The binder covered a patch of the peptide methionine sulfoxide reductase MsrB made mostly of loops. These loops presented aromatic rings, prolines and exposed backbone, while neighbouring strands added arginines and a phenylalanine, and a helix at the edge offered both positive and negative charge. The binder was an 83-residue miniprotein that met this surface with two helices. Every structure and effect on binding described here was predicted by a model, so each is a plausible estimate rather than a measurement.

Target sequence: MAVGDSRAVGDSGAAEVTKTEDEWREQLSPEQYEVLRRKGTEAPFTGKYVYNKDTGMYRCAGCGADLFRSDTKFESGTGWPSFTEPAIAEAVETHTDTSHGMVRTEVLCRRCGGHLGHVFPDGPGPNGLRYCINSCSLEFDPST

Starting binder sequence: GIQEQIAAIEVKMGEAQVMIVKVWLKHDKYFRKIKFYYKSPSKEAARMIAKNEVEEEFFSPALDMVVLYHGQLWKRRYELRAQ

Structure prediction before any mutation:
Amino acid sequence: MAVGDSRAVGDSGAAEVTKTEDEWREQLSPEQYEVLRRKGTEAPFTGKYVYNKDTGMYRCAGCGADLFRSDTKFESGTGWPSFTEPAIAEAVETHTDTSHGMVRTEVLCRRCGGHLGHVFPDGPGPNGLRYCINSCSLEFDPST
Amino acid sequence: GIQEQIAAIEVKMGEAQVMIVKVWLKHDKYFRKIKFYYKSPSKEAARMIAKNEVEEEFFSPALDMVVLYHGQLWKRRYELRAQ
């Protein structure tokens, strides 16, 4: 069950996709599982969407939820896909970790709880945010 | 001038990219070593597993620090280009 951080989710739709870890392991590739379920970070500059400029929607590779639109993607040079904002505010959930004297804000798919990456306060848009997202957590659906 | 400032930032961004890769590779190498210890139970394996939990908490923030530094450089370059 991906009902995790109640700070970010009032009484809106709870996570609709819950599976056992064995079920996720059967559905996902090992690389996808490592990122989405075990909070791993894919190797920089290796993800299939790092340089993707096609028009379309980036969906959660676990549950298919719309997460990021292509028109919010920009080239950050970090080695991972970067976005200024999610497709809608409710698409993602954030979890702030202050361990080790640093504020880190994890980004999760709200629908299934899959780990996507982190958000940083150094973005170019008016909200000042950069969502730094693993390609393995995404499935791109190109526009027709 | 502005072009010289942009060029200096781009050098630092390249250095930061190398650091991102190096930090990631160090974490990946350590994780692979610990996976071996999970398969070979012993007092040494137990010690290395416990050390890994500490090292993982250190490596993840270290990667994020380098990524943030690079992002700050990227934002500065973006601002200069907008002038």

On the binder's first helix, Gln17, Ile20, Val21 and Trp24 lay along the target loop from Thr41 to Phe45. The second helix crossed the target's Trp80, Met102 and Phe120, and its Asp64 formed a salt bridge with target Arg104. Each design was built from, and compared with, the best sequence so far, called the template.

The first design changed the binder's tryptophan 24 to tyrosine, and the modelled interface deteriorated sharply. Trp24 had rested against target Glu42, Ala43 and Pro44 and hydrogen-bonded to the backbone of Thr41 and Glu42. With tyrosine, the binder could not be placed reliably. A single ring may have been too small to cover this loop as the indole did.

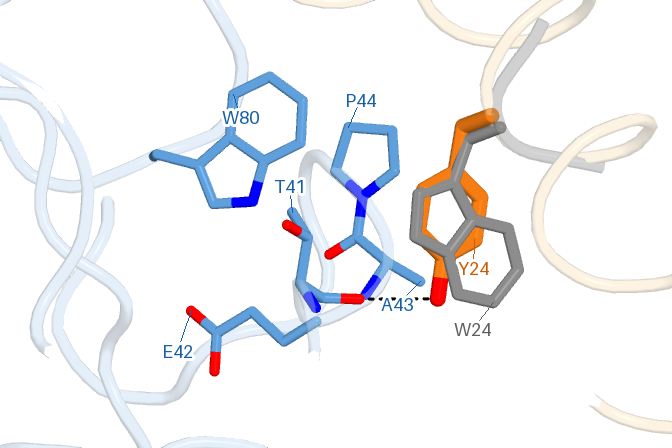
Tryptophan 24 to tyrosine, with the old side chain in gray, the new one in orange, and target Thr41 to Pro44 and Trp80 in blue. Only one of the repeated predictions is pictured each time, with dashes for its possible hydrogen bonds; the description keeps to bonds found in a majority of the models.

Combining valine 21 to glutamate, tryptophan 24 to threonine and phenylalanine 58 to tyrosine gave a design far inferior by the score. Val21 had touched target Phe45, whereas Phe58 had no lasting contact. No dependable complex emerged. A charge beside an aromatic ring and the loss of the indole were both plausible causes, but their effects could not be separated.

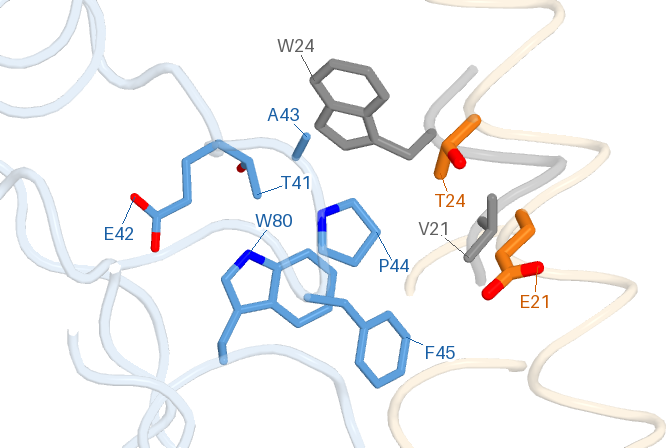
Tryptophan 24 to threonine and valine 21 to glutamate, overlaid on the template's pose near target Thr41 to Phe45 and Trp80.

On the second helix, mutating tryptophan 74 to phenylalanine made the modelled interface much worse. The binder's Trp74 had nestled among target Phe74, Ser76 and Pro124, with a hydrogen bond to the backbone of Glu75. Phenylalanine is smaller and has no ring NH to donate, which may explain why the binder's position became uncertain.

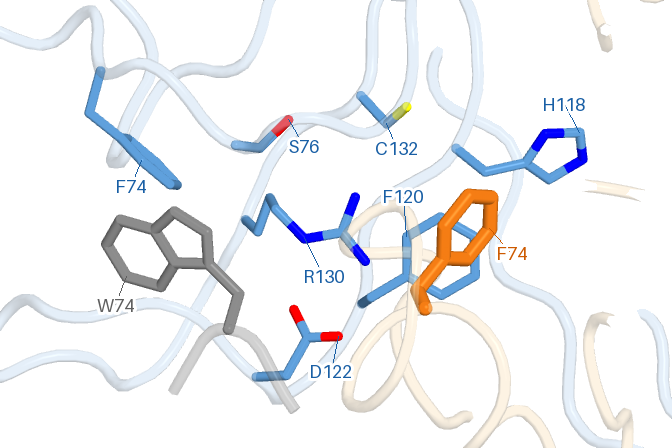
Tryptophan 74 to phenylalanine, overlaid on the template's pose near target Phe74, Ser76, Phe120 and Arg130.

A large deterioration also followed glutamine 17 to tryptophan, valine 67 to phenylalanine and tryptophan 74 to tyrosine, made together. Gln17 had contacted target Phe45 and the backbone of Gly77, and Val67 had leaned on target Trp80 and Phe120. The model found no convincing arrangement. Crowding at either site, or the missing indole at position 74, could have been responsible.

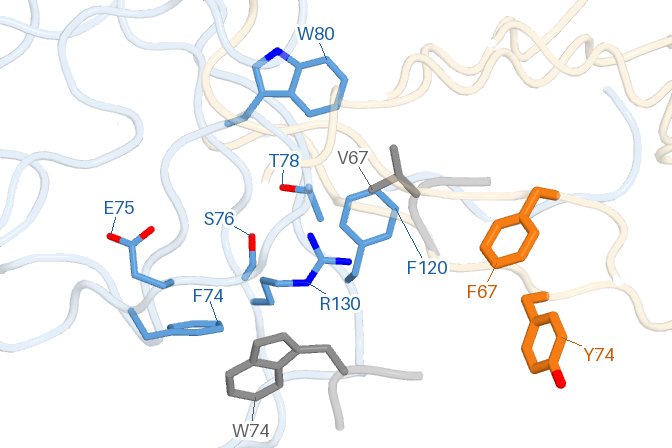
Tryptophan 74 to tyrosine and valine 67 to phenylalanine, overlaid on the template's pose near target Phe74, Glu75, Trp80 and Phe120.

Shortening isoleucine 20 to valine was far inferior by the score. Ile20 had reached both Pro44 and Trp80 of the target, and without it the predicted complex was unreliable. Valine is only one carbon smaller, which suggested that the full length was needed to span the two rings.

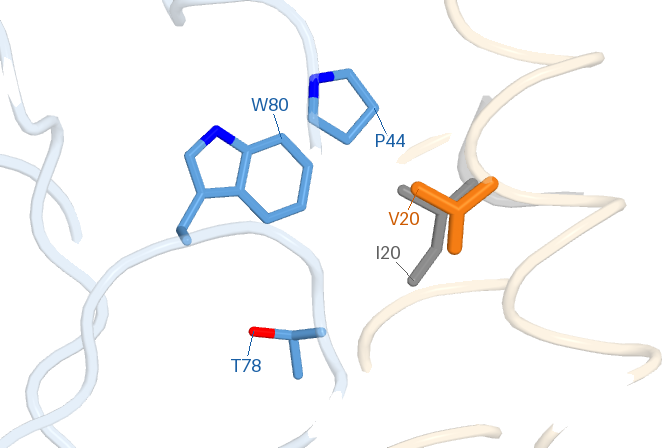
Isoleucine 20 to valine beside target Pro44, Thr78 and Trp80.

Lengthening valine 21 to isoleucine left the modelled interface essentially unchanged. Both side chains lay against target Phe45, and the extra carbon found no new partner. The starting sequence remained the template.

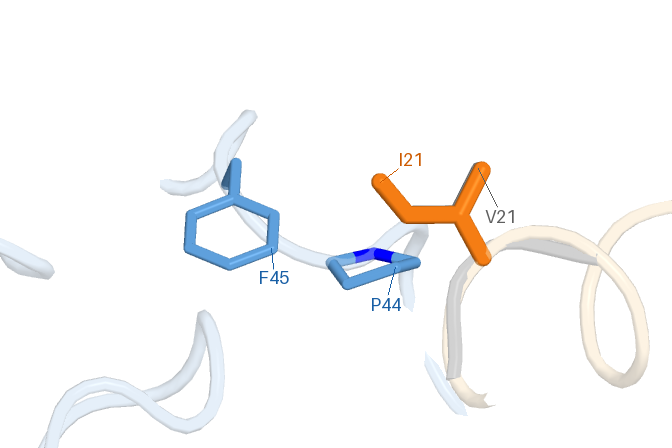
Valine 21 to isoleucine beside target Pro44 and Phe45.

With valine 67 to asparagine, the modelled interface improved greatly. Asn67 gave up valine's contact with target Trp80 but stayed against Phe120, and it gained hydrogen bonds to target Arg130, including one involving backbone. Elsewhere, binder Glu57 stopped packing against target His100. A small amide apparently suited this site because it could engage the arginine while still fitting beside the ring. This design became the template.

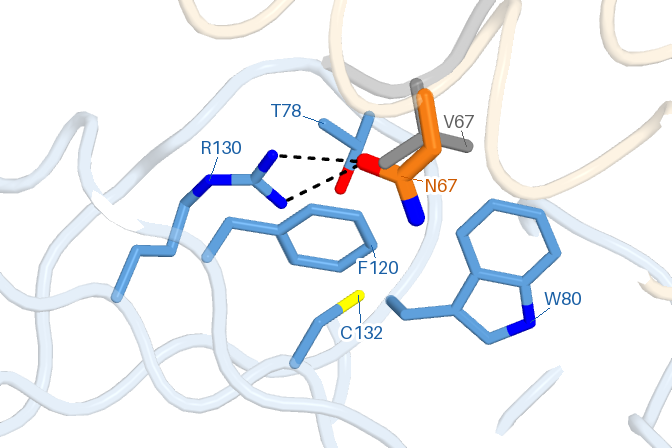
Valine 67 to asparagine among target Trp80, Phe120 and Arg130.

Changing glutamate 56 to aspartate produced a much inferior design by the score. Neither residue held a steady contact with the target, so the contacts did not explain the loss. Aspartate is less favourable in helices and may have unsettled the binder itself.

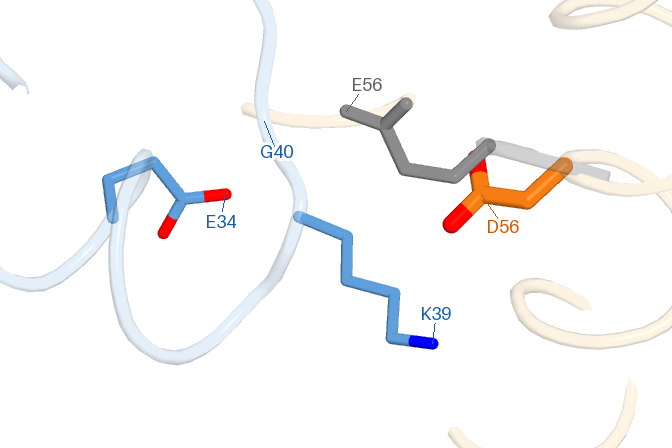
Glutamate 56 to aspartate, with target Glu34, Lys39 and Gly40.

The mutation of asparagine 67 to glutamate caused the modelled interface to deteriorate. Glu67 touched target Trp80 and Phe120 and replaced the hydrogen bonds to Arg130 with a salt bridge. Although the charges were complementary, drawing a carboxylate out of water and between aromatic rings may have cost more than the pairing returned.

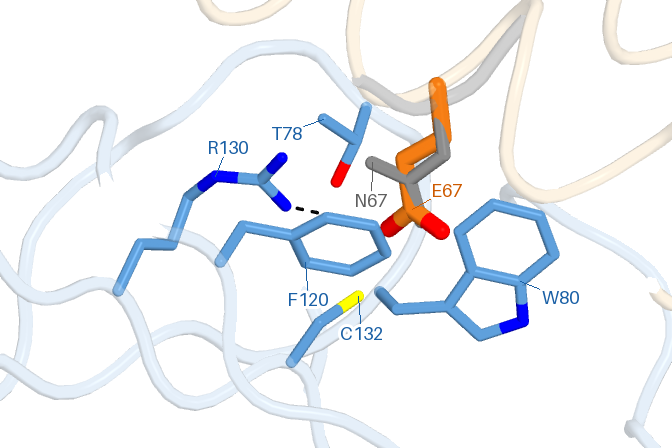
Asparagine 67 to glutamate among target Trp80, Phe120 and Arg130.

A design carrying glutamine 17 to phenylalanine, glutamate 57 to valine and asparagine 67 to serine scored far below the template. The original residues had hydrogen-bonded to target Gly77, His100 and Arg130, respectively. The variant had no trustworthy placement, and the loss could not be assigned to any one mutation.

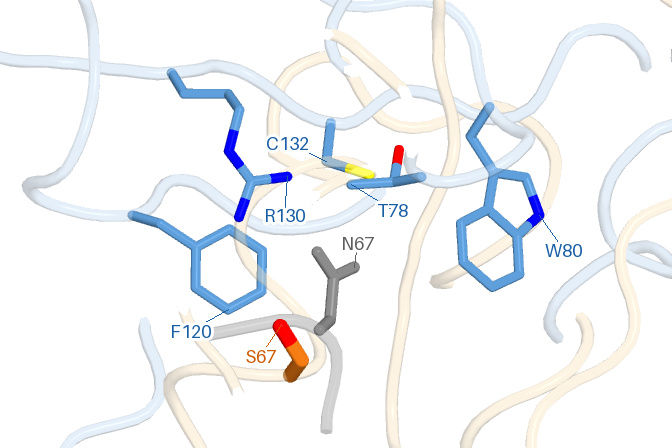
Asparagine 67 to serine, overlaid on the template's pose near target Trp80, Phe120 and Arg130.

Tryptophan 24 to tyrosine, now made in the Asn67 template, again brought a steep deterioration. This time the complex could be modelled: Tyr24 kept tryptophan's contacts with target Glu42, Ala43 and Pro44, and even added a hydrogen bond to the Ala43 backbone. The contacts alone therefore did not account for the result, although both tyrosine designs were consistent with a need for the broader indole.

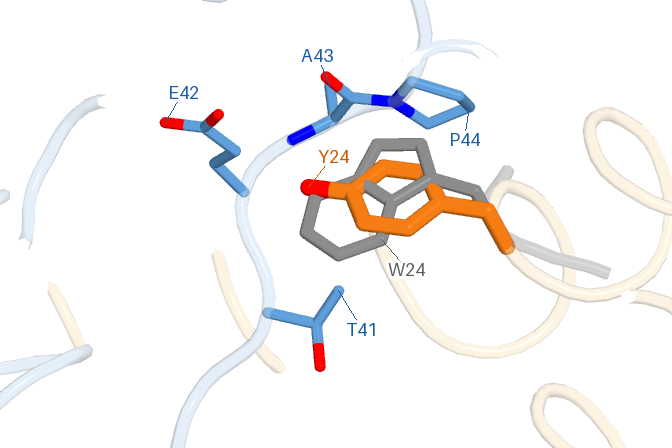
Tryptophan 24 to tyrosine along target Thr41, Glu42, Ala43 and Pro44.

Mutating the binder's lysine 39 to leucine was also far inferior by the score. Lys39 had no persistent partner on the target, yet the variant could not be positioned with any certainty. The contacts offered no explanation, and an indirect effect on the binder's fold was only a possibility.

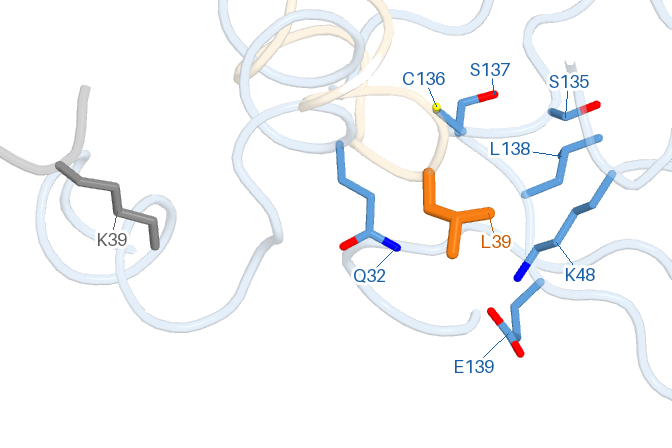
Lysine 39 to leucine, overlaid on the template's pose with target Gln32, Lys48 and Ser135 to Glu139.

At the adjacent binder position, tyrosine 38 to tryptophan made no appreciable difference to the score. Neither ring engaged the target steadily, and the mutation was not kept.

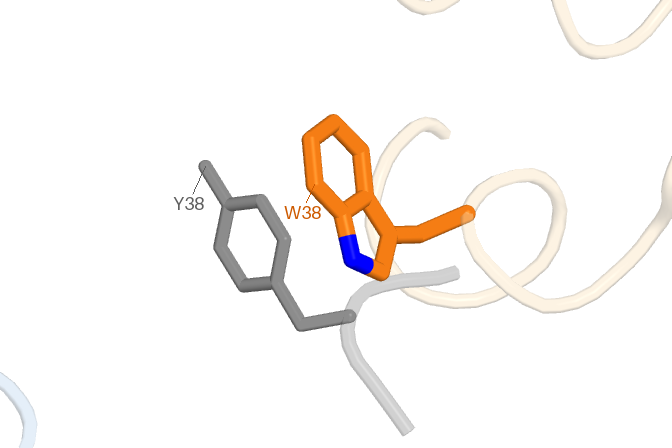
Tyrosine 38 to tryptophan, with the old binder overlaid on the new pose and no target residue near enough to draw.

The modelled interface deteriorated severely with glutamine 17 to histidine. His17 still touched target Phe45 but lacked the hydrogen bond to the backbone of Gly77. The flexible amide probably reached that backbone in a way the rigid ring could not.

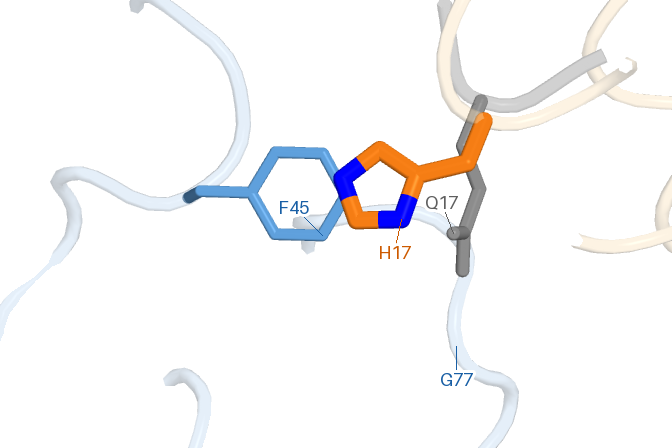
Glutamine 17 to histidine beside target Phe45 and Gly77.

Together, lysine 35 to arginine, leucine 63 to phenylalanine and lysine 75 to arginine were much inferior by the score. In the template, Leu63 lay against target Thr41 and Trp80, Lys75 touched target Asp122, and Lys35 had no regular partner. The variant yielded no reliable complex. A bulky ring at position 63 might have crowded the interface, but neither arginine could be ruled out.

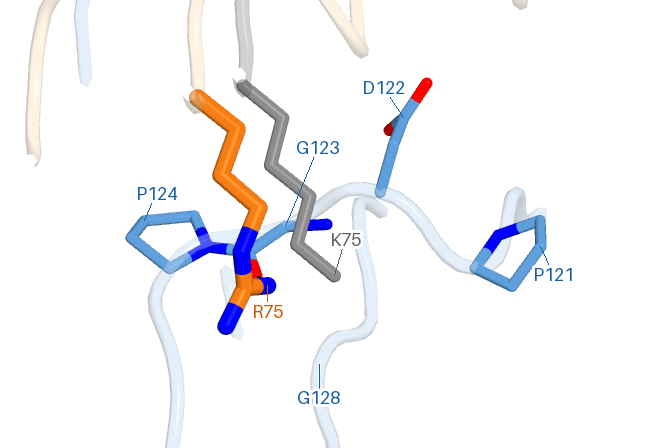
Lysine 75 to arginine near target Pro121, Asp122, Gly123 and Pro124.

Changing histidine 27 to lysine improved the modelled interface. His27 had made no stable contact, whereas the longer lysine hydrogen-bonded to the backbone of target Thr41. The binder also met the target's edge helix: Met48 touched target Arg38 and Lys51 paired with target Glu34, although binder Glu55 came near that same negative charge. Meanwhile, Leu63 and Asp64 lost their respective contacts with target Trp80 and Met102. The gain may have reflected this wider shift as much as the new bond, and Lys27 joined the template.

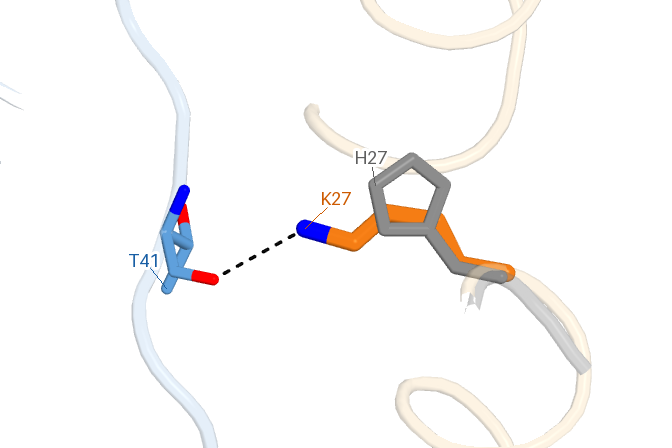
Histidine 27 to lysine beside target Thr41.

The combination of phenylalanine 31 to arginine, tyrosine 38 to glutamate and proline 61 to valine was superior by the score and was kept. Neither aromatic residue had made lasting contact with the target. Arg31 now formed a salt bridge with target Glu34 and a hydrogen bond to the backbone of target Arg38, despite the nearby like charge. Binder Glu38 paired with that same arginine, while Val61 retained proline's contacts with target His100 and Arg104.

Around them, binder Lys35 replaced Lys51 as a partner of target Glu34, and the contacts made by Lys27 and Met48 disappeared. Binder Glu57 again packed against target His100, though close to the negative Asp97. Better charge matching and the removal of a proline from a helix were both reasonable explanations, but no design isolated either.

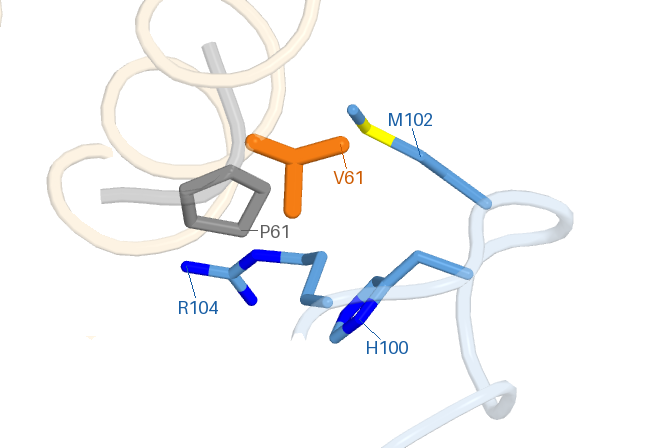
Proline 61 to valine beside target His100, Met102 and Arg104.

This design was the best of the series, far superior to the start by the score, and its interface was predicted with confidence. It carried histidine 27 to lysine, phenylalanine 31 to arginine, tyrosine 38 to glutamate, proline 61 to valine and valine 67 to asparagine.

Final binder sequence: GIQEQIAAIEVKMGEAQVMIVKVWLKKDKYRRKIKFYEKSPSKEAARMIAKNEVEEEFFSVALDMVNLYHGQLWKRRYELRAQ

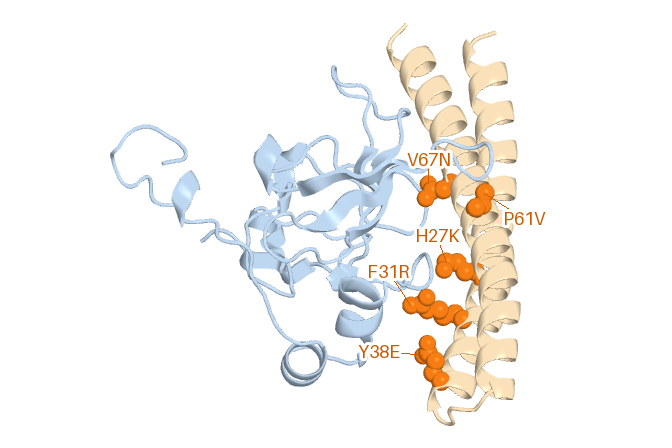
The final complex, with the target in pale blue, the binder in pale orange and the side chains that differ from the start as orange spheres.

Against this surface of MsrB, the predictions favored a binder anchored by two tryptophans: Trp24 along the target loop from Thr41 to Pro44, and Trp74 among target Phe74, Ser76 and Pro124. They also favored Ile20 spanning target Pro44 and Trp80, and neutral amides where polar groups bordered aromatic rings, with Gln17 reaching the backbone of target Gly77 and Asn67, the source of the largest gain, reaching target Arg130. Position 21 accepted either valine or isoleucine. Ser60 and Asp64 at target Arg104, and Met65 and Leu68 over target Met102, also formed part of the interface but were never varied.

At the edge, the predictions favored Lys27 and, as a group with Val61, the binder charges Arg31 and Glu38 opposite target Glu34 and Arg38. They disfavored smaller rings at either anchor, a shorter side chain at position 20, histidine at 17 and glutamate in place of Asn67. Aspartate at 56 and leucine at 39 were strongly disfavored too, so a position without a target contact was not necessarily free to change.